Nanobody designs against a YbaK domain protein

The target is a YbaK/aminoacyl-tRNA synthetase-associated domain-containing protein from Bacillota.

Target sequence: MTPYEQVKSKLDELNISYDMVEHPPVYTMEEADKYIEGKVGIRTKSLFLTDNKKRRYYLVFMDDDKRLDMKQFGEIIGEKHLKFASENLLMEKLGLKPGFVSIFGLLNNTQKDVQVYFEKDIVSDIPLTFHPNDNTKTMFIGMDDLKKFLNSLGFSYHVVSI

Starting nanobody, numbered sequentially along the chain: EVQLVESGGGLVQPGRSLTLSCAASGFTIGDNYAGWYRQAPGKQRELVAAIVRHYTAYADSVKGRFTISRDNAKNSIYLQMNSLRPEDTALYYCAISENKERKGLLTEMYYYWGQGTQVTVSS

The predicted pose of the binder on its target:
Amino acid sequence: MTPYEQVKSKLDELNISYDMVEHPPVYTMEEADKYIEGKVGIRTKSLFLTDNKKRRYYLVFMDDDKRLDMKQFGEIIGEKHLKFASENLLMEKLGLKPGFVSIFGLLNNTQKDVQVYFEKDIVSDIPLTFHPNDNTKTMFIGMDDLKKFLNSLGFSYHVVSI
Amino acid sequence: EVQLVESGGGLVQPGRSLTLSCAASGFTIGDNYAGWYRQAPGKQRELVAAIVRHYTAYADSVKGRFTISRDNAKNSIYLQMNSLRPEDTALYYCAISENKERKGLLTEMYYYWGQGTQVTVSS
Repeated sequence: MTPYEQVKSKLDELNISYDMVEHPPVYTMEEADKYIEGKVGIRTKSLFLTDNKKRRYYLVFMDDDKRLDMKQFGEIIGEKHLKFASENLLMEKLGLKPGFVSIFGLLNNTQKDVQVYFEKDIVSDIPLTFHPNDNTKTMFIGMDDLKKFLNSLGFSYHVVSI
Repeated sequence: EVQLVESGGGLVQPGRSLTLSCAASGFTIGDNYAGWYRQAPGKQRELVAAIVRHYTAYADSVKGRFTISRDNAKNSIYLQMNSLRPEDTALYYCAISENKERKGLLTEMYYYWGQGTQVTVSS
């Protein structure tokens, strides 16, 4: 089963509806936006972070046009030495390659040791955009349905102001 | 105290236009989430249009006919409703959000709601 087929199967199991656009492979939201122009949804980015000792893991979602202040975020969550996770760690924890990072990578986090954070400006009734573990597709899905997805996998989440 | 005051509803014929307004006091809308919702008798409340920062969203049933806008100088949001249909008949509410800090570092989204303004589209 492909990574996309695993996402679709889970969402079907949960009776979650979504809108989706298929396009050529993209590696940035700017590239993706060319194919989804005019469709309503918050353009998000997904950041996979870890501490210096690679014992804690954080998946942070925010508006693509905002920058994560690593120092501020570290202060909020109590981590002094945050860094972006390596490609190897991304594959180990989320089963994804660079450019594919998505909330749906949590399907592959069997140890349930990734902490989930949403930046407050993307939490609303407006749909969010994510790749369904496949960078040839962009999915538009509501926050309530993402909460249902997370709960079904046994993840909680946090909302932060950064 | 946060208050939302809605106006602009009324009885109109199909095909006509209305503009709803929602003035906020006690809270600065700014770039925060604001939305228009509607509820017809016996139905669940549904999102009609929303705005947050530079994003807007519309229910499929109103795309191309309704436009949400924001005027920060007047601390207000608007809903321009064109080509009205009988199925647009509903009580229309505006809502805005406020992030409230709760224990620790976490925030919680809190919505303020107006009392609603009735829109009736009928011959």

All structures and effects on binding here are computed predictions, untested by experiment.

Q: The starting binder has no reliable placement on the target, so its contacts are unknown. Could Tyr55Arg and Ala57Met, both in its CDR2 loop, give it a tighter predicted hold?

A: No, a looser hold is predicted. The placement stays uncertain, so contacts cannot explain why. The starting design remains the current lead.

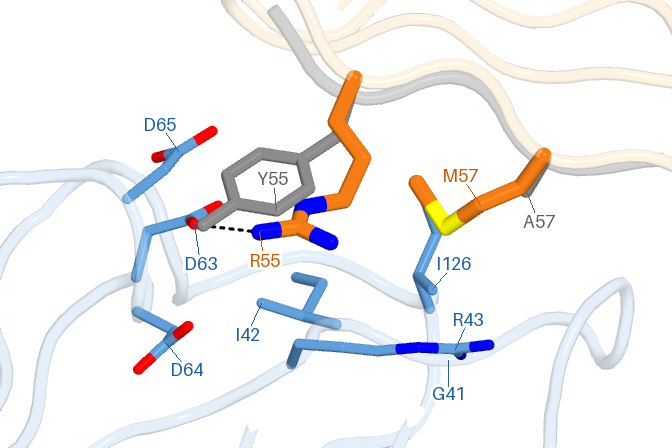
Tyr55Arg and Ala57Met near target Ile42, Asp63 and Ile126, with the old binder laid onto the new pose, old side chains gray, new ones orange and target residues blue. Throughout, dashed lines are the polar contacts of just the one model drawn; some don't hold up in repeat predictions, and the text doesn't count them.

Q: Binder Ala50, in CDR2, also has no established partners. Does the Ala50Trp design show enhanced predicted affinity over the current lead?

A: No, predicted affinity is diminished, and alanine stays. Tryptophan may be too bulky, but without a trustworthy pose that is a guess.

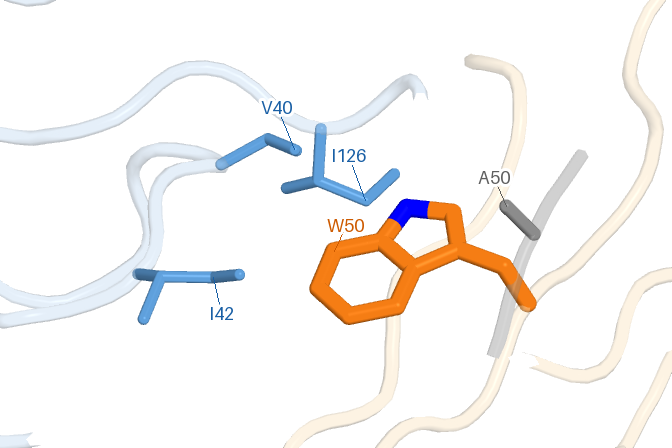
Ala50Trp with target Val40, Ile42 and Ile126.

Q: Suppose Arg53Glu reverses the charge of a CDR2 residue whose contacts are likewise unknown. What happens to modeled binding?

A: It probably weakens, so arginine stays. This design cannot be placed reliably either, leaving the cause open.

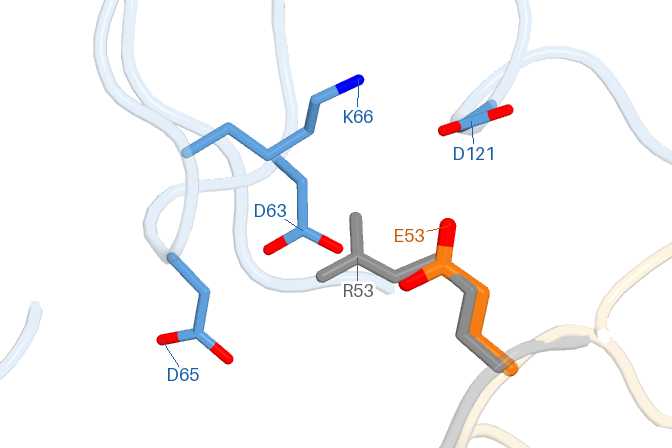
Arg53Glu with target Asp63, Asp65, Lys66 and Asp121.

Q: Binder Leu106 lies in CDR3, with no known contacts. Is Leu106Ile predicted to bind better than the current lead, worse, or the same?

A: Far better, and it becomes the current lead. The binder now has a confident placement, with Ile106 against target Lys120, Val159 and Val160 and its backbone hydrogen-bonded to that of Val159. Isoleucine branches close to the backbone and favors an extended chain, which may help it pair with this target strand.

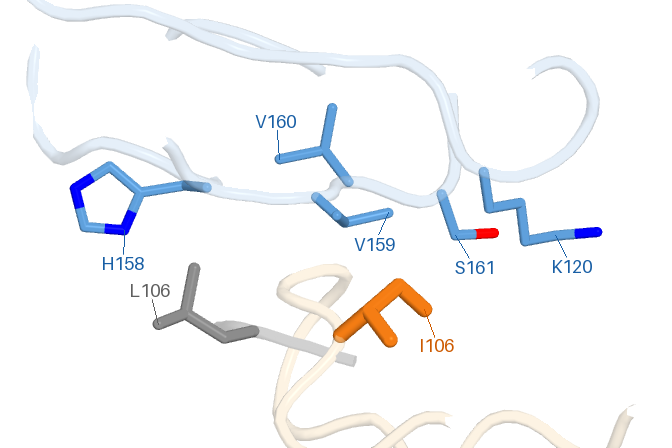
Leu106Ile with target Lys120, Val159 and Val160.

Q: In CDR3, Gly104 shares a backbone hydrogen bond with target Ser161. Could Gly104Leu tighten the predicted hold?

A: No, the predicted hold is far looser, and glycine stays. Leu104 lacks that bond and only grazes target Ile76, Tyr117 and His158 through Val160. Binder Arg53 also loses its salt bridge to target Asp121, while binder Leu105 and Ile106 lose their packing against target Ile76 and Lys120, respectively. The loop probably needs glycine's small size or flexibility to settle here.

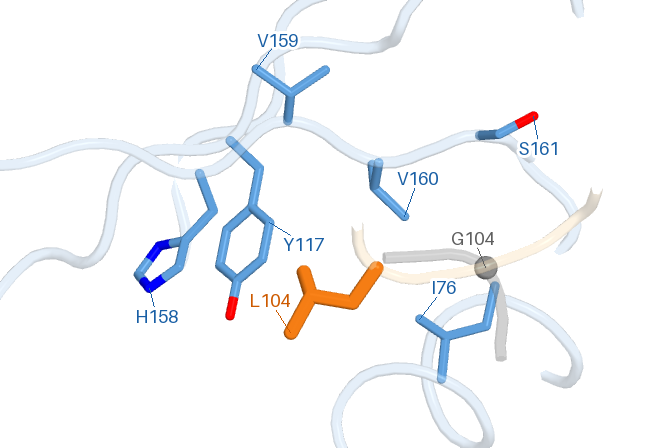
Gly104Leu with target Ile76, Tyr117 and His158 through Ser161.

Q: His54, in CDR2, only brushes target Asp63 and Asp65. Does His54Arg enhance computed affinity over the current lead?

A: Yes, computed affinity is enhanced, and the edit is carried forward. Arg54 forms salt bridges with those aspartates and rests against Asp65. Its long, positively charged side chain likely suits this acidic patch better than the shorter, mostly neutral histidine.

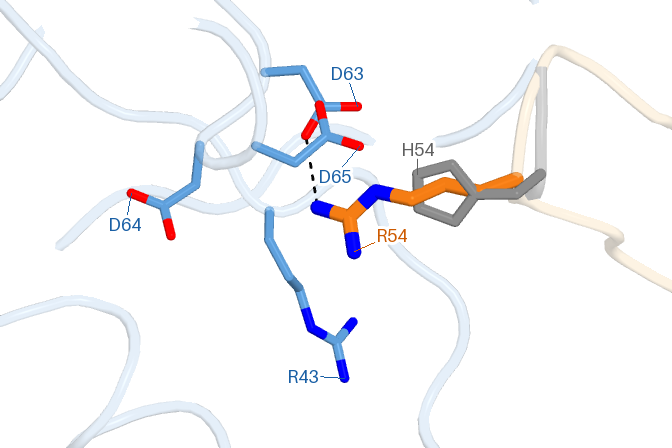
His54Arg with target Asp63 and Asp65.

Q: Binder Tyr55 lies against target Gly41, Ile42 and Asp63, and hydrogen-bonds to Asp63 and the Arg43 backbone. Glu101, in CDR3, scarcely reaches target Ser161. Suppose Tyr55Phe and Glu101Asp are introduced together. What happens to predicted binding?

A: Probably little changes, and neither edit is kept. Phe55 gives up the hydrogen bonds but packs against target Ile42, Arg43 and Asp63, while binder Asp101 makes no lasting contact. The ring may matter more than its hydroxyl, though the paired edits blur that inference.

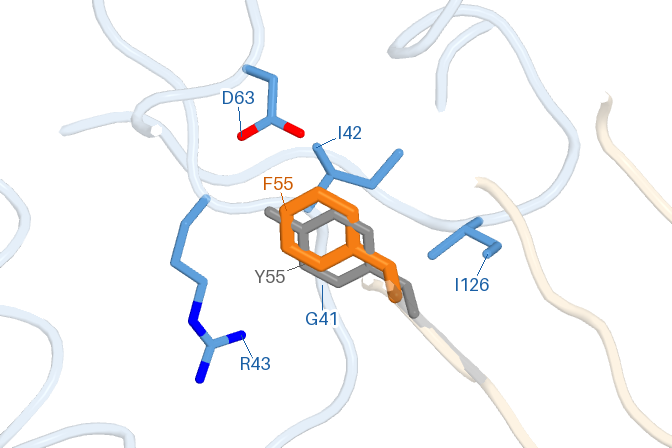
Tyr55Phe with target Gly41, Ile42, Arg43 and Asp63.

Q: In the current lead, Arg53 forms salt bridges with target Asp63, Asp65 and Asp121 and leans on Lys66 and Asp121. Is Arg53Lys better, worse, or the same for modeled binding?

A: About the same, so arginine stays. Lys53 still bridges to target Asp63 and Asp65 and packs against Asp121. Keeping the positive charge appears to be enough here.

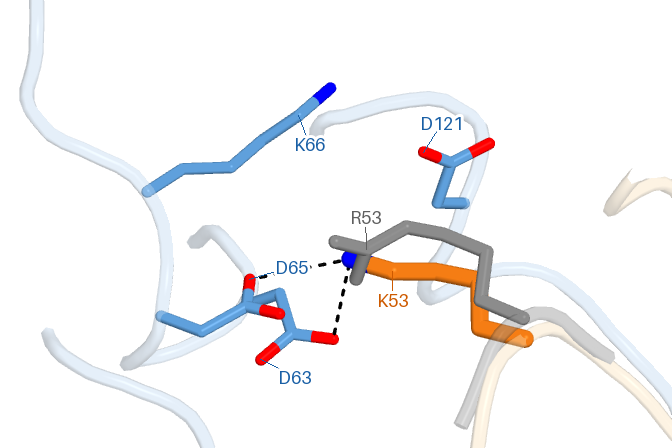
Arg53Lys with target Asp63, Asp65, Lys66 and Asp121.

Q: Val52, in CDR2, lightly touches target Ile42, Asp121, Ser124 and Ile126. Could Val52Leu give a tighter computed hold?

A: No, the computed hold stays similar, and valine remains. Leu52 skims the same residues, so its extra carbon seems to add no useful packing.

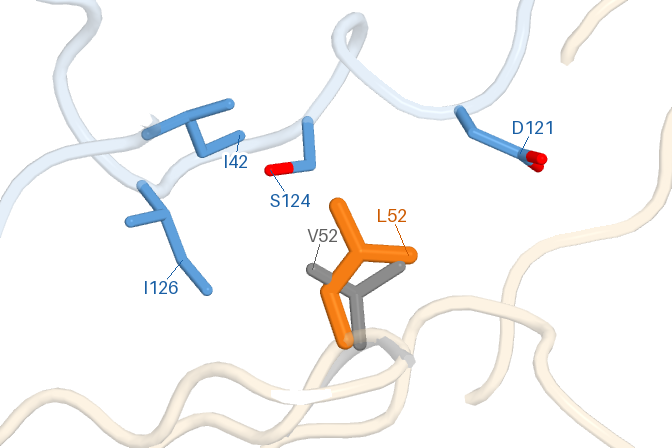
Val52Leu with target Ile42, Asp121, Ser124 and Ile126.

Q: Leu105, in CDR3, rests on Ile76 in a target helix. Does the Leu105Ile design show enhanced predicted affinity?

A: No, it is predicted to be comparable to the current lead, which stands. Ile105 also rests on target Ile76, suggesting that either hydrophobic shape serves.

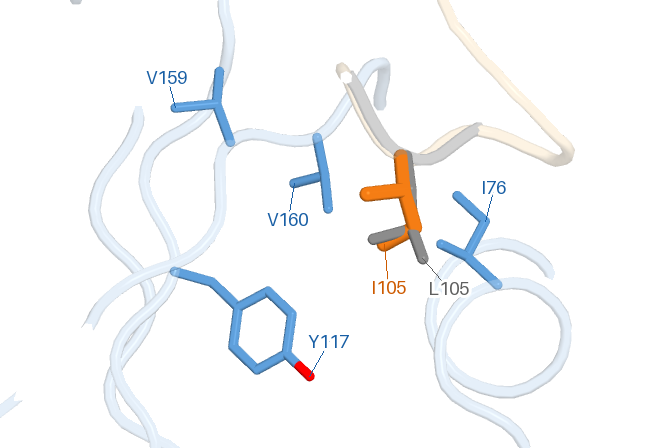
Leu105Ile with target Ile76, Tyr117, Val159 and Val160.

Q: Binder Arg54 bridges to target Asp63 and Asp65 and packs against the latter. Suppose Arg54Lys is introduced. What happens to modeled binding?

A: It probably weakens, and arginine is retained. Lys54 keeps only the salt bridge to target Asp65, and binder Tyr111 loses its hydrogen bond to target Asp125. Charge alone seems insufficient here, perhaps because arginine's broad tip spans the aspartates more easily.

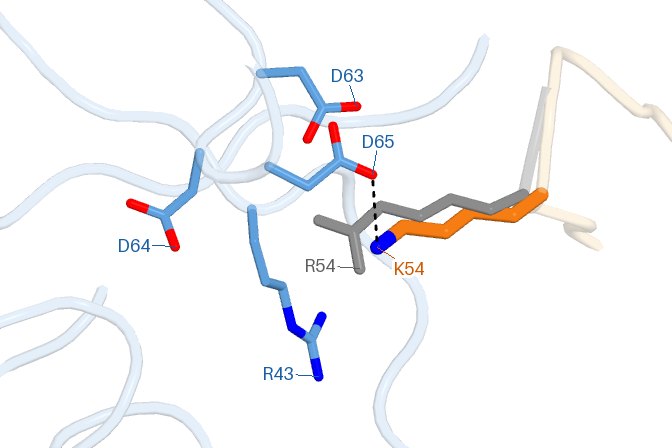
Arg54Lys with target Asp63 and Asp65.

Q: In CDR3, Ser97 has no persistent target contact, while Tyr111 packs against target Asp125 and hydrogen-bonds to it. With Ser97Leu and Tyr111His, is predicted binding better, worse, or the same?

A: Better, and both edits join the current lead. Leu97 packs against target Ser124, and His111 keeps the hydrogen bond to target Asp125 without tyrosine's packing. Binder Met109 loses its packing against target Val159. Leucine may fill space that serine leaves empty, but neither edit can be credited alone.

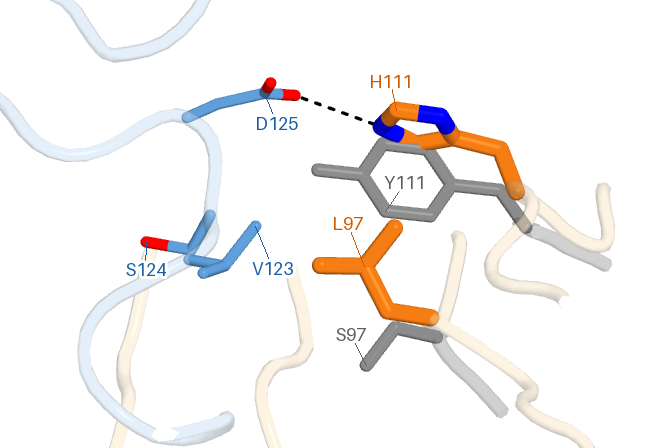
Ser97Leu and Tyr111His with target Val123, Ser124 and Asp125.

Q: Tyr33, in CDR1, sits against target Ser124 and Asp125 and hydrogen-bonds to the latter. Binder Arg53 bridges to target Asp63, Asp65 and Asp121. Could Tyr33Arg with Arg53Asn tighten the predicted hold?

A: No, a far looser hold is predicted, and both are dropped. Arg33 still meets target Ser124 but trades Asp125 for hydrogen bonds to the Lys120 and Val123 backbones. Asn53 makes no salt bridges. Binder Tyr55 and Leu97 lose contacts with target Asp63 and Ser124, respectively, although binder Val52 and Met109 gain packing. Removing charge from the acidic patch is a plausible cause, but either edit may contribute.

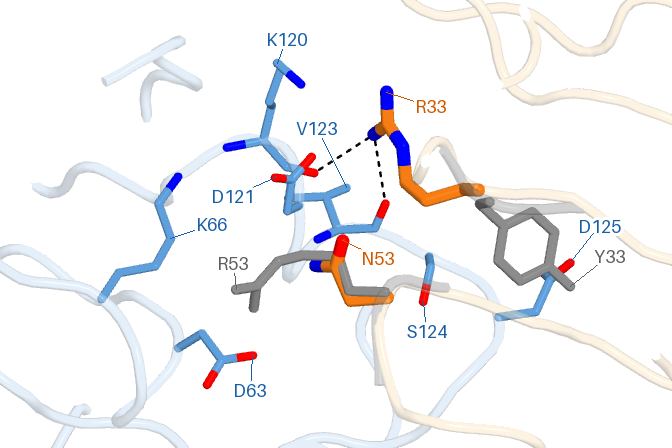
Tyr33Arg and Arg53Asn with target Asp63, Lys120, Asp121 and Val123 through Asp125.

Q: In CDR3, Asn99 grazes target Lys120, and Glu101 grazes target Ser161. Do Asn99Ile and Glu101Met together enhance computed affinity over the current lead?

A: No, computed affinity is greatly diminished, and neither is kept. The new residues make the same faint contacts, and binder Met109 regains its packing against target Val159. These contacts do not explain the drop.

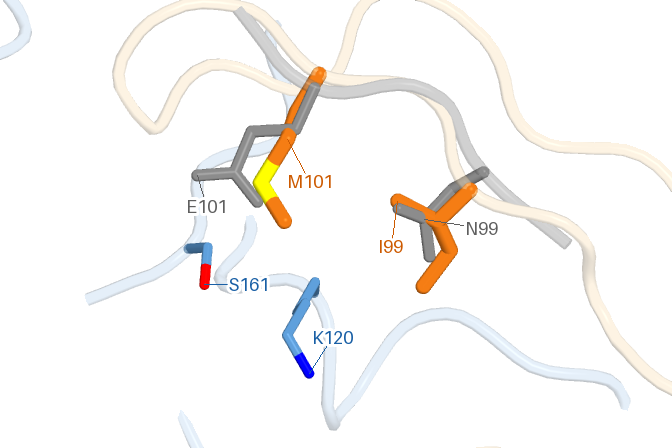
Asn99Ile and Glu101Met with target Lys120 and Ser161.

Q: Suppose Arg54Glu replaces the binder arginine that bridges target Asp63 and Asp65 and rests on Asp65. What happens to predicted binding?

A: It probably weakens, so the current lead stands. Glu54 finds no stable target contact, likely because the aspartates repel it. Nearby contacts rearrange, with binder Tyr55 exchanging its hydrogen bonds to target Arg43 and Asp63 for one to the Gly41 backbone.

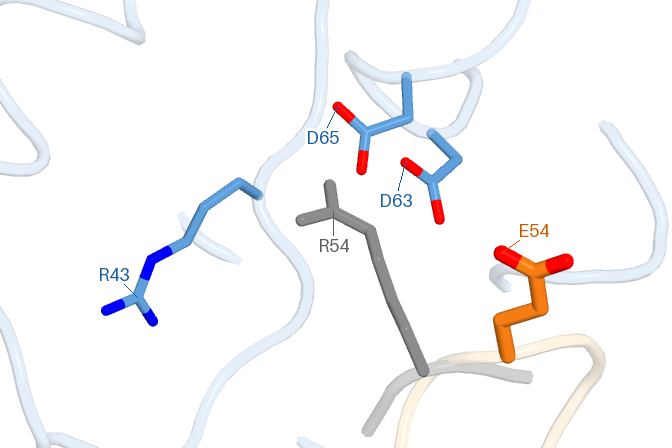
Arg54Glu with target Arg43, Asp63 and Asp65.

The best design overall carries His54Arg, Ser97Leu, Leu106Ile and Tyr111His. It has a confidently modeled interface and is predicted to bind far better than the start.

Its sequence: EVQLVESGGGLVQPGRSLTLSCAASGFTIGDNYAGWYRQAPGKQRELVAAIVRRYTAYADSVKGRFTISRDNAKNSIYLQMNSLRPEDTALYYCAILENKERKGLITEMYHYWGQGTQVTVSS

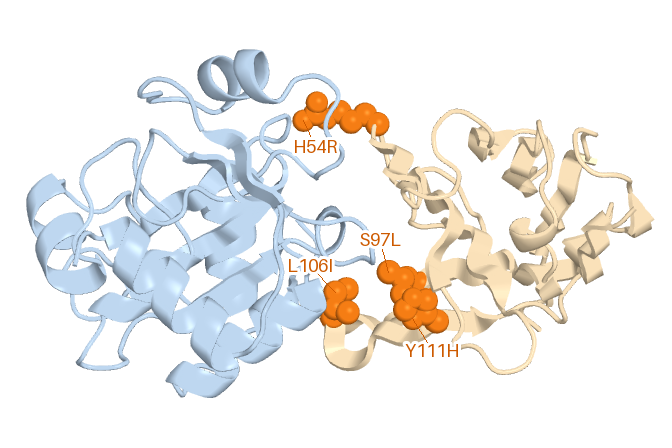
The whole final complex, with the target pale blue, the binder pale orange and side chains that differ from the start as orange spheres.

The predictions favor positive charge facing target Asp63, Asp65 and Asp121. Binder position 53 accepts arginine or lysine, while 54 does best with arginine. Beside them, an aromatic ring at 55 covers target Ile42 and Asp63.

Along target Val159 to Ser161, they favor backbone pairing, with glycine at binder position 104 and isoleucine at 106, and either leucine or isoleucine at 105 against target Ile76. On the target loop from Val123 to Ile126, binder Tyr33, His111 and framework Tyr37 offer hydrogen bonds to Asp125. Nonpolar binder side chains cover the rest of that loop: Met109 on Val123, Leu97 on Ser124, and the small Ala50 and Ala57 on Ile126.

The predictions disfavor glutamate at binder positions 53 and 54 and bulk at 50 and 104. They also disfavor Tyr55Arg with Ala57Met, Tyr33Arg with Arg53Asn, and hydrophobic replacements at 99 and 101 together, even though those last positions hardly touch the target.